User: Which surface does this antibody Fv cover on the biotin carboxyl carrier protein of acetyl-CoA carboxylase from Pseudomonadota?

Target: MSPLPGTFYRKPSPDSENFKNDGDSVEIDDVVGLAEVMKSFHEIKSTVSGGKIQFLIEDGDAIMPGQVIAEVE

Starting Fv: VH: QVQLVESGGVVVQPGGSLRLSCAASGFTFSDASMHWVRQAPGKGLEWVSLISQSGAMKHYSDSVKGRFTISRDNSKNSLYLQMNSLRTEDTALYYCAKDYLSIYDGSFIDAWGQGTLVTVSS VL: QSVLTQPPSASGTPGQRVTISCSGSSAIIDEYGINWYQHLPGTAPKLLIYSDNKRASGVPDRFSGSKSGTSASLAISGLQSEDEADYYCAATGDYGRKVFGGGTKLTVL

Expert: It covers the target's strand from S40 to E43, the adjoining K39 and a loop around P12. All structures and effects here come from computation, with no experimental measurement. Numbering is sequential along each chain. Each trial is compared with the template, the best design so far.

User: What do VH S54N and VH S107Y do?

Expert: They are predicted to be strongly deleterious. In the template, VH S54 hydrogen-bonds to target E43 and VH S107 rests against target S40. Larger side chains may crowd these sites, but the variant cannot be docked reliably.

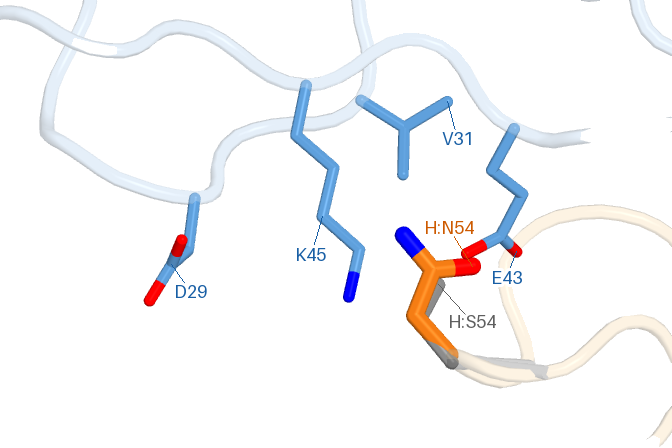
VH S54N, overlaid on the template's pose near target V31 and E43, with the old side chain gray, the new orange and target residues blue. These views use one predicted model apiece and draw its polar contacts as dashes; a bond that most other predictions lack is treated as absent in the text.

User: And VH I103F with VL G96E?

Expert: The pair is predicted to strengthen binding and becomes the template. VH F103 keeps target V37 and H42 and extends to S2 and P3. VL E96, replacing a glycine that only grazes the target, packs against its S40 and F41 and hydrogen-bonds to the F41 backbone. Either mutation could contribute.

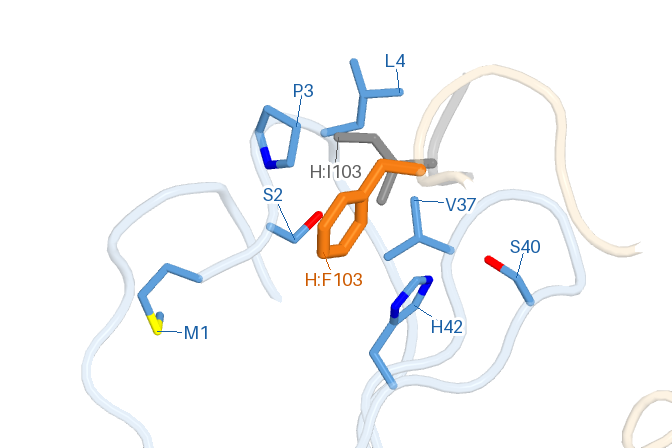
VH I103F beside target S2, P3, V37 and H42.

User: What about VH F103W and VH Y104P?

Expert: This variant is predicted to bind worse. The original rings in CDR-H3 both touch target P3. Tryptophan adds bulk and proline restricts the backbone, but with no dependable pose the cause is uncertain.

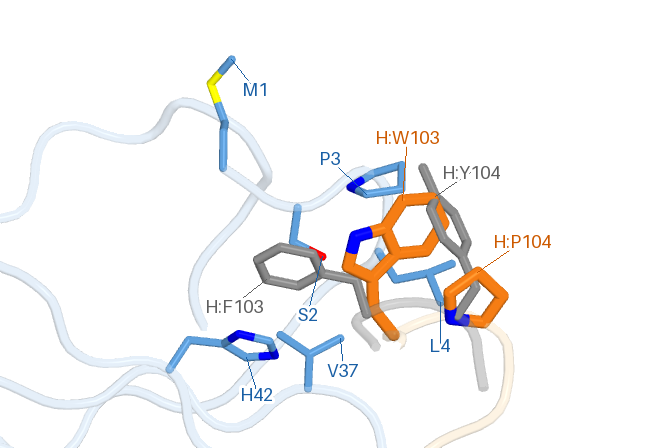
VH F103W and Y104P near target P3, L4 and H42.

User: How do VH S52I and VH D105E fare?

Expert: They are predicted to be beneficial and are carried forward. VH I52 gives up serine's hydrogen bond to target E43 but still packs there, while the backbones of VH G55 and A56 gain bonds to E43. CDR-H2 may cradle the carboxylate better. VH 105 has no stable contact either way.

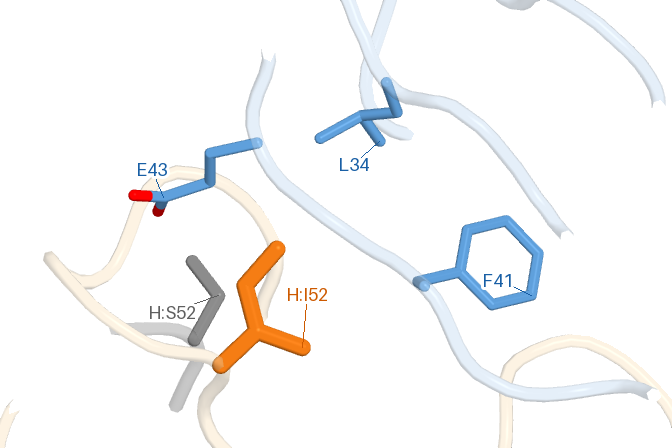
VH S52I with target L34, F41 and E43.

User: What does VH L101G do?

Expert: It is predicted to improve binding and joins the template. The leucine has no lasting target contact, and glycine just brushes target S40 and H42. Contacts explain little here; glycine may let CDR-H3 settle more comfortably.

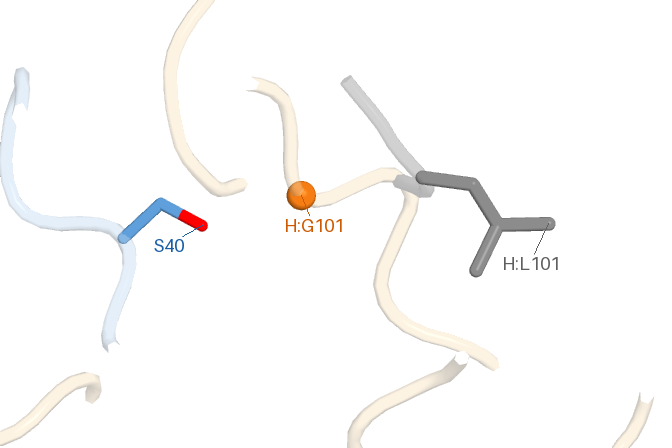
VH L101G near target S40.

User: And VH H59Y?

Expert: It is predicted to weaken binding greatly. The histidine hydrogen-bonds to the backbone of target P12. The longer tyrosine probably cannot reproduce that geometry, though its pose is unreliable.

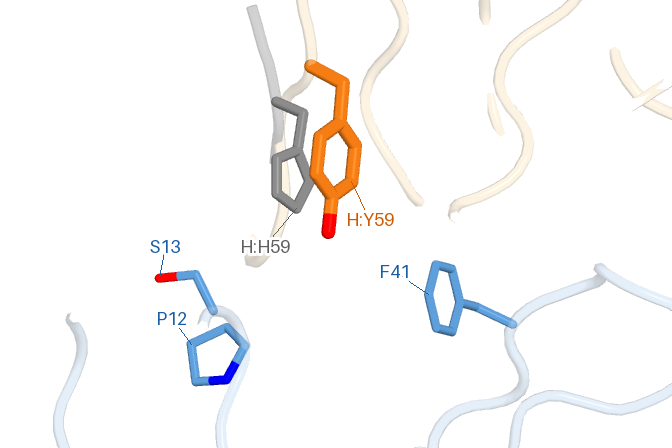
VH H59Y beside target P12, S13 and F41.

User: What about VH F103E with VH S107A?

Expert: This design is predicted to bind better and becomes the template. VH E103 retains target V37 and H42 but releases P3, and VH Y104 loses target L4. VH A107 packs against target S40 as serine does. Glutamate may suit the neighbouring histidine, but the contacts do not explain the gain.

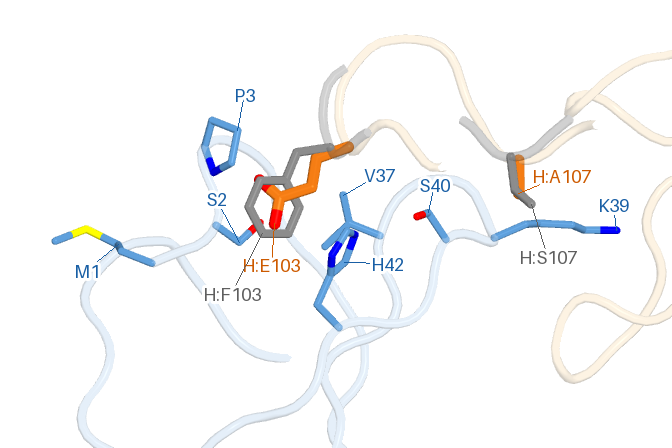
VH F103E and S107A near target V37, S40 and H42.

User: How about VH Y104I and VL Y32V?

Expert: They are predicted to be neutral, so the template stands. The smaller side chains largely give up the tyrosines' packing on target P3, M38 and K39. That lysine also loses VL T92, but trades a salt bridge with VL D30 for one with VL D94, perhaps compensating.

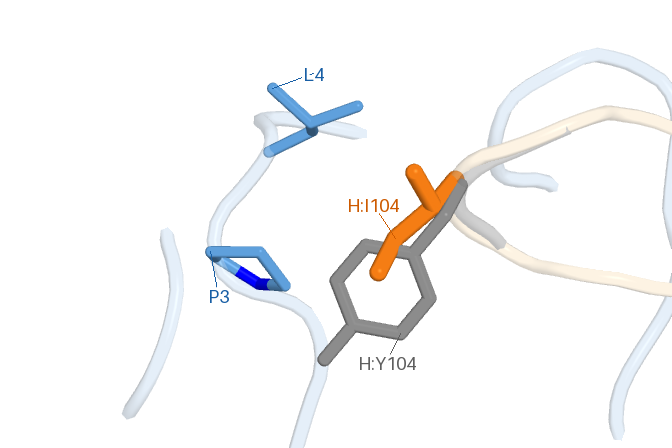
VH Y104I near target P3 and L4.

User: And VL I34V with VL A56P?

Expert: These too are predicted to be neutral, and are not kept. Neither position steadily touches the target before or after.

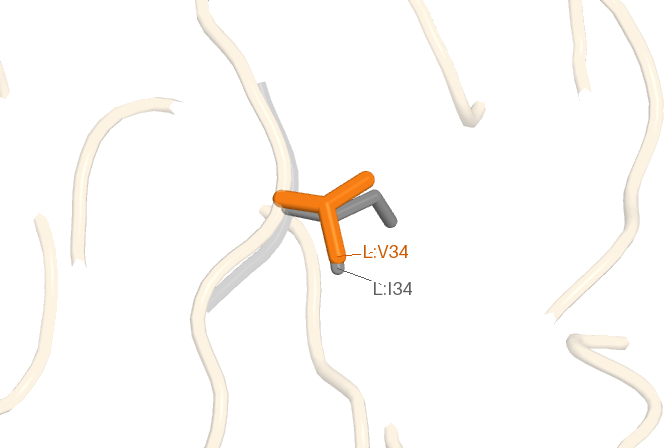
VL I34V, with no target residue close enough to draw.

User: What do VH E103L and VL Y95I do?

Expert: They are predicted to be highly deleterious. VH L103 adds target P3, but VL I95 only skims target F41, where tyrosine spans Y9, S13, P14 and F41. VH M57 and H59 also lose target P12, suggesting that the ring supports this whole patch.

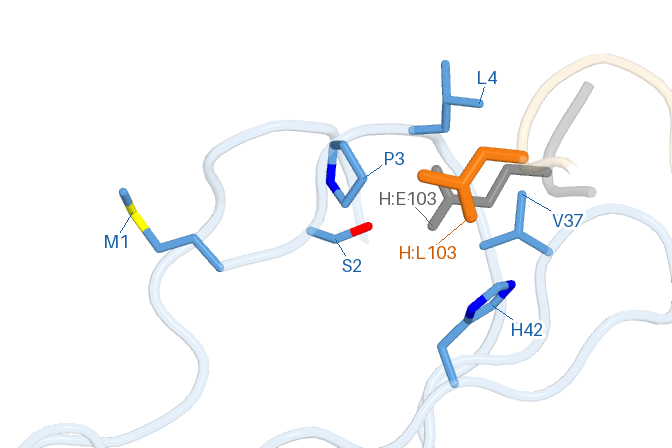
VH E103L beside target P3, V37 and H42.

User: What about VH G101S with VL G93V?

Expert: The variant is predicted to bind much worse. VH S101 gains nothing, and VL V93 loses glycine's faint contact with target K39, whose salt bridge shifts from VL D30 to D94. Packing on target H42 and M38 is lost, possibly because the added side chains distort the loops.

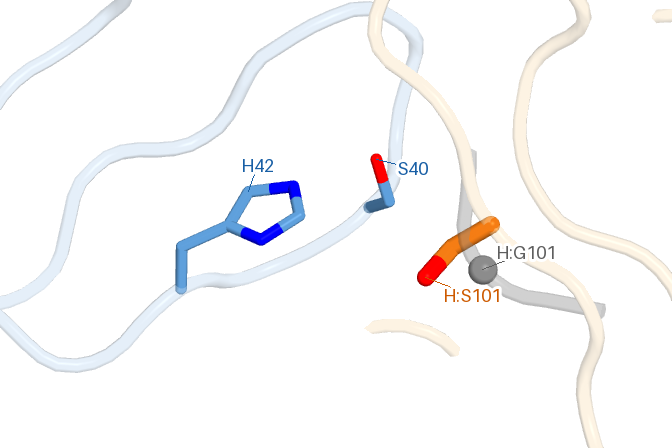
VH G101S near target S40 and H42.

User: And VH G101L with VH S102T?

Expert: They are predicted to weaken binding. Both new residues graze only target S40, losing light contacts with its V37, M38 and H42, although VH Y104 regains target L4. This agrees with the earlier preference for glycine at VH 101.

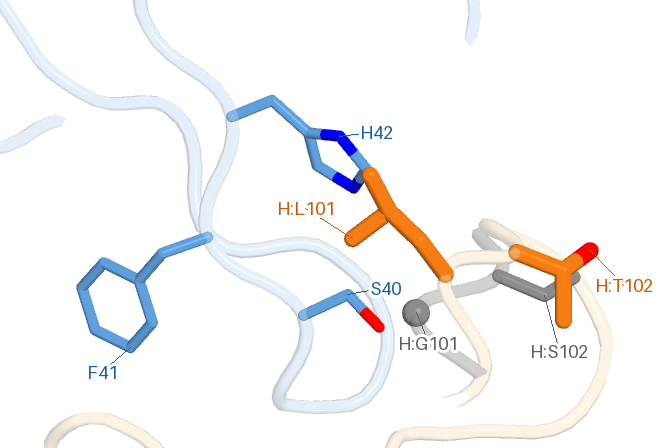
VH G101L and S102T near target S40, F41 and H42.

User: How does VH G101S fare with VL Y32F?

Expert: The combination is predicted to be strongly deleterious. VH S101 hydrogen-bonds to target S40, but VH E103 loses target V37 and H42. VL F32 keeps target K39 without M38, and the VL D30 salt bridge disappears. One new bond apparently cannot offset these losses.

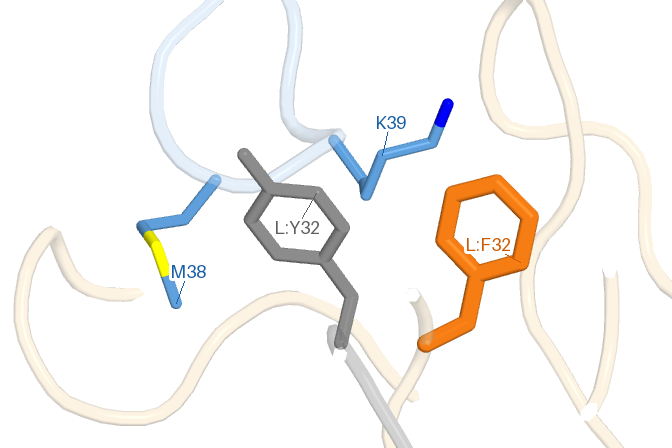
VL Y32F beside target M38 and K39.

User: What about VH A56G and VL Y95I?

Expert: This pair is predicted to bind far worse. VH G56 keeps its backbone bond to target E43 but lacks the methyl that packs against F19 and V31. VL I95 again vacates the tyrosine's patch, and VH H59 loses its bond to target P12. Either mutation could be costly.

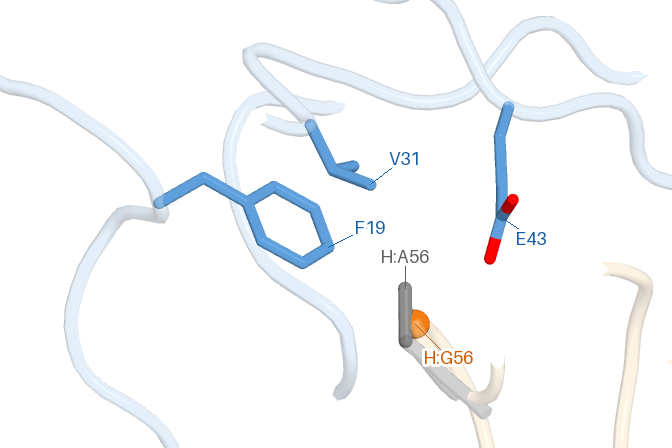
VH A56G with target F19, V31 and E43.

User: And VH E103T alone?

Expert: It is predicted to be deleterious. Threonine touches the same target residues, V37 and H42, so contacts do not account for the drop. Glutamate's reach or charge may matter.

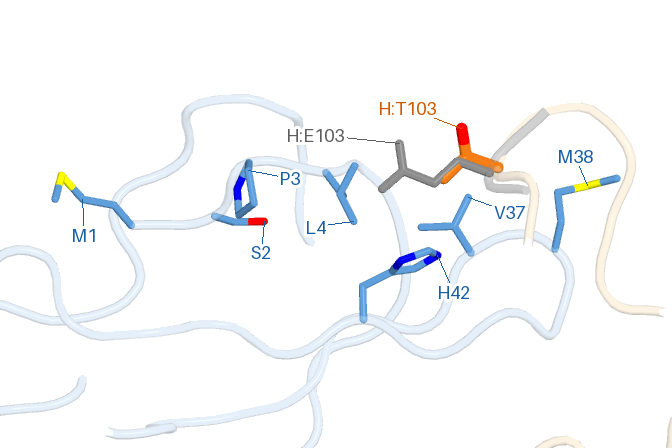
VH E103T near target V37 and H42.

User: What do VH E103L and VL E96G do?

Expert: They are predicted to weaken binding sharply. VH L103 leaves target V37 and H42 for L4, while VL G96 forfeits packing on target S40 and F41 and the bond to the F41 backbone. Both sides of the strand seem to lose support.

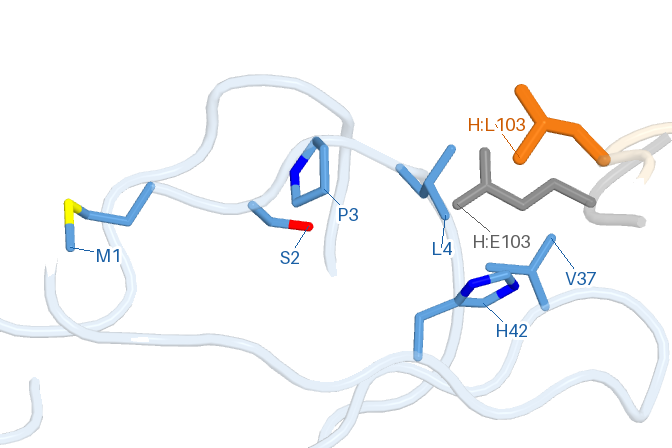
VH E103L near target L4, V37 and H42.

User: And VH Q53K with VL E96G?

Expert: The result is predicted to bind much worse. VH K53 bonds to target H42 instead of the F41 backbone, and VL G96 also drops its bond to that backbone. VH A107 gains target K39, apparently too little to make up for it.

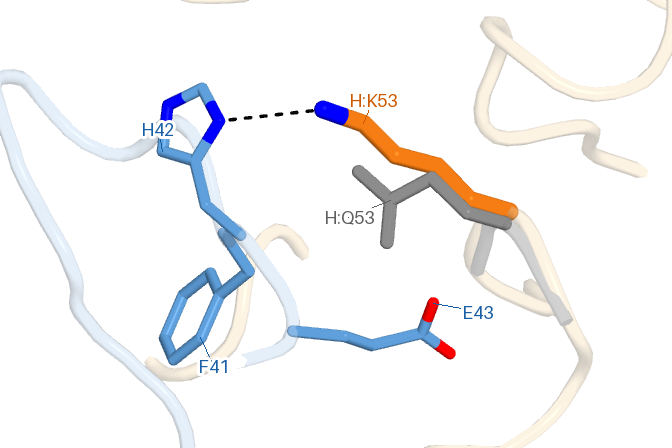
VH Q53K beside target F41, H42 and E43.

User: Which design is best overall?

Expert: The template from the seventh trial, predicted to bind far better than the start, with a confidently modelled interface. It carries VH S52I, L101G, I103E, D105E and S107A, plus VL G96E.

Final Fv: VH: QVQLVESGGVVVQPGGSLRLSCAASGFTFSDASMHWVRQAPGKGLEWVSLIIQSGAMKHYSDSVKGRFTISRDNSKNSLYLQMNSLRTEDTALYYCAKDYGSEYEGAFIDAWGQGTLVTVSS VL: QSVLTQPPSASGTPGQRVTISCSGSSAIIDEYGINWYQHLPGTAPKLLIYSDNKRASGVPDRFSGSKSGTSASLAISGLQSEDEADYYCAATGDYERKVFGGGTKLTVL

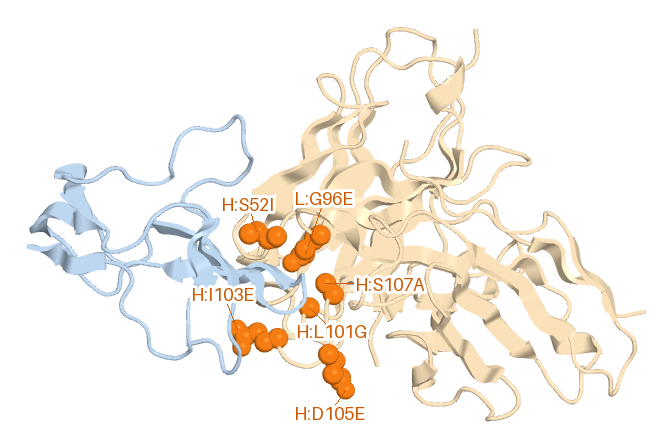
The final complex, with the target pale blue, the binder pale orange and side chains that differ from the start as orange spheres.

User: What does this target want from a binder?

Expert: The predictions favor gripping its strand through hydrogen bonds: VH Q53 and VL E96 to the backbone of target F41, and VH S54, G55 and A56 around target E43, with nonpolar VH I52 alongside. They favor histidine at VH 59 for target P12, a broad aromatic at VL 95 for the patch around target P14, and glutamate at VH 103 against target V37 and H42. Target K39 pairs with an acidic VL residue, apparently either D30 or D94.

Of the residues tried, glycine does best at VH 101. Single mutations argue against tyrosine at VH 59 and threonine at VH 103. Paired mutations, where the cause is less certain, argue against enlarging VH 54 or 107, losing the ring at VL 95, or returning VL 96 to glycine.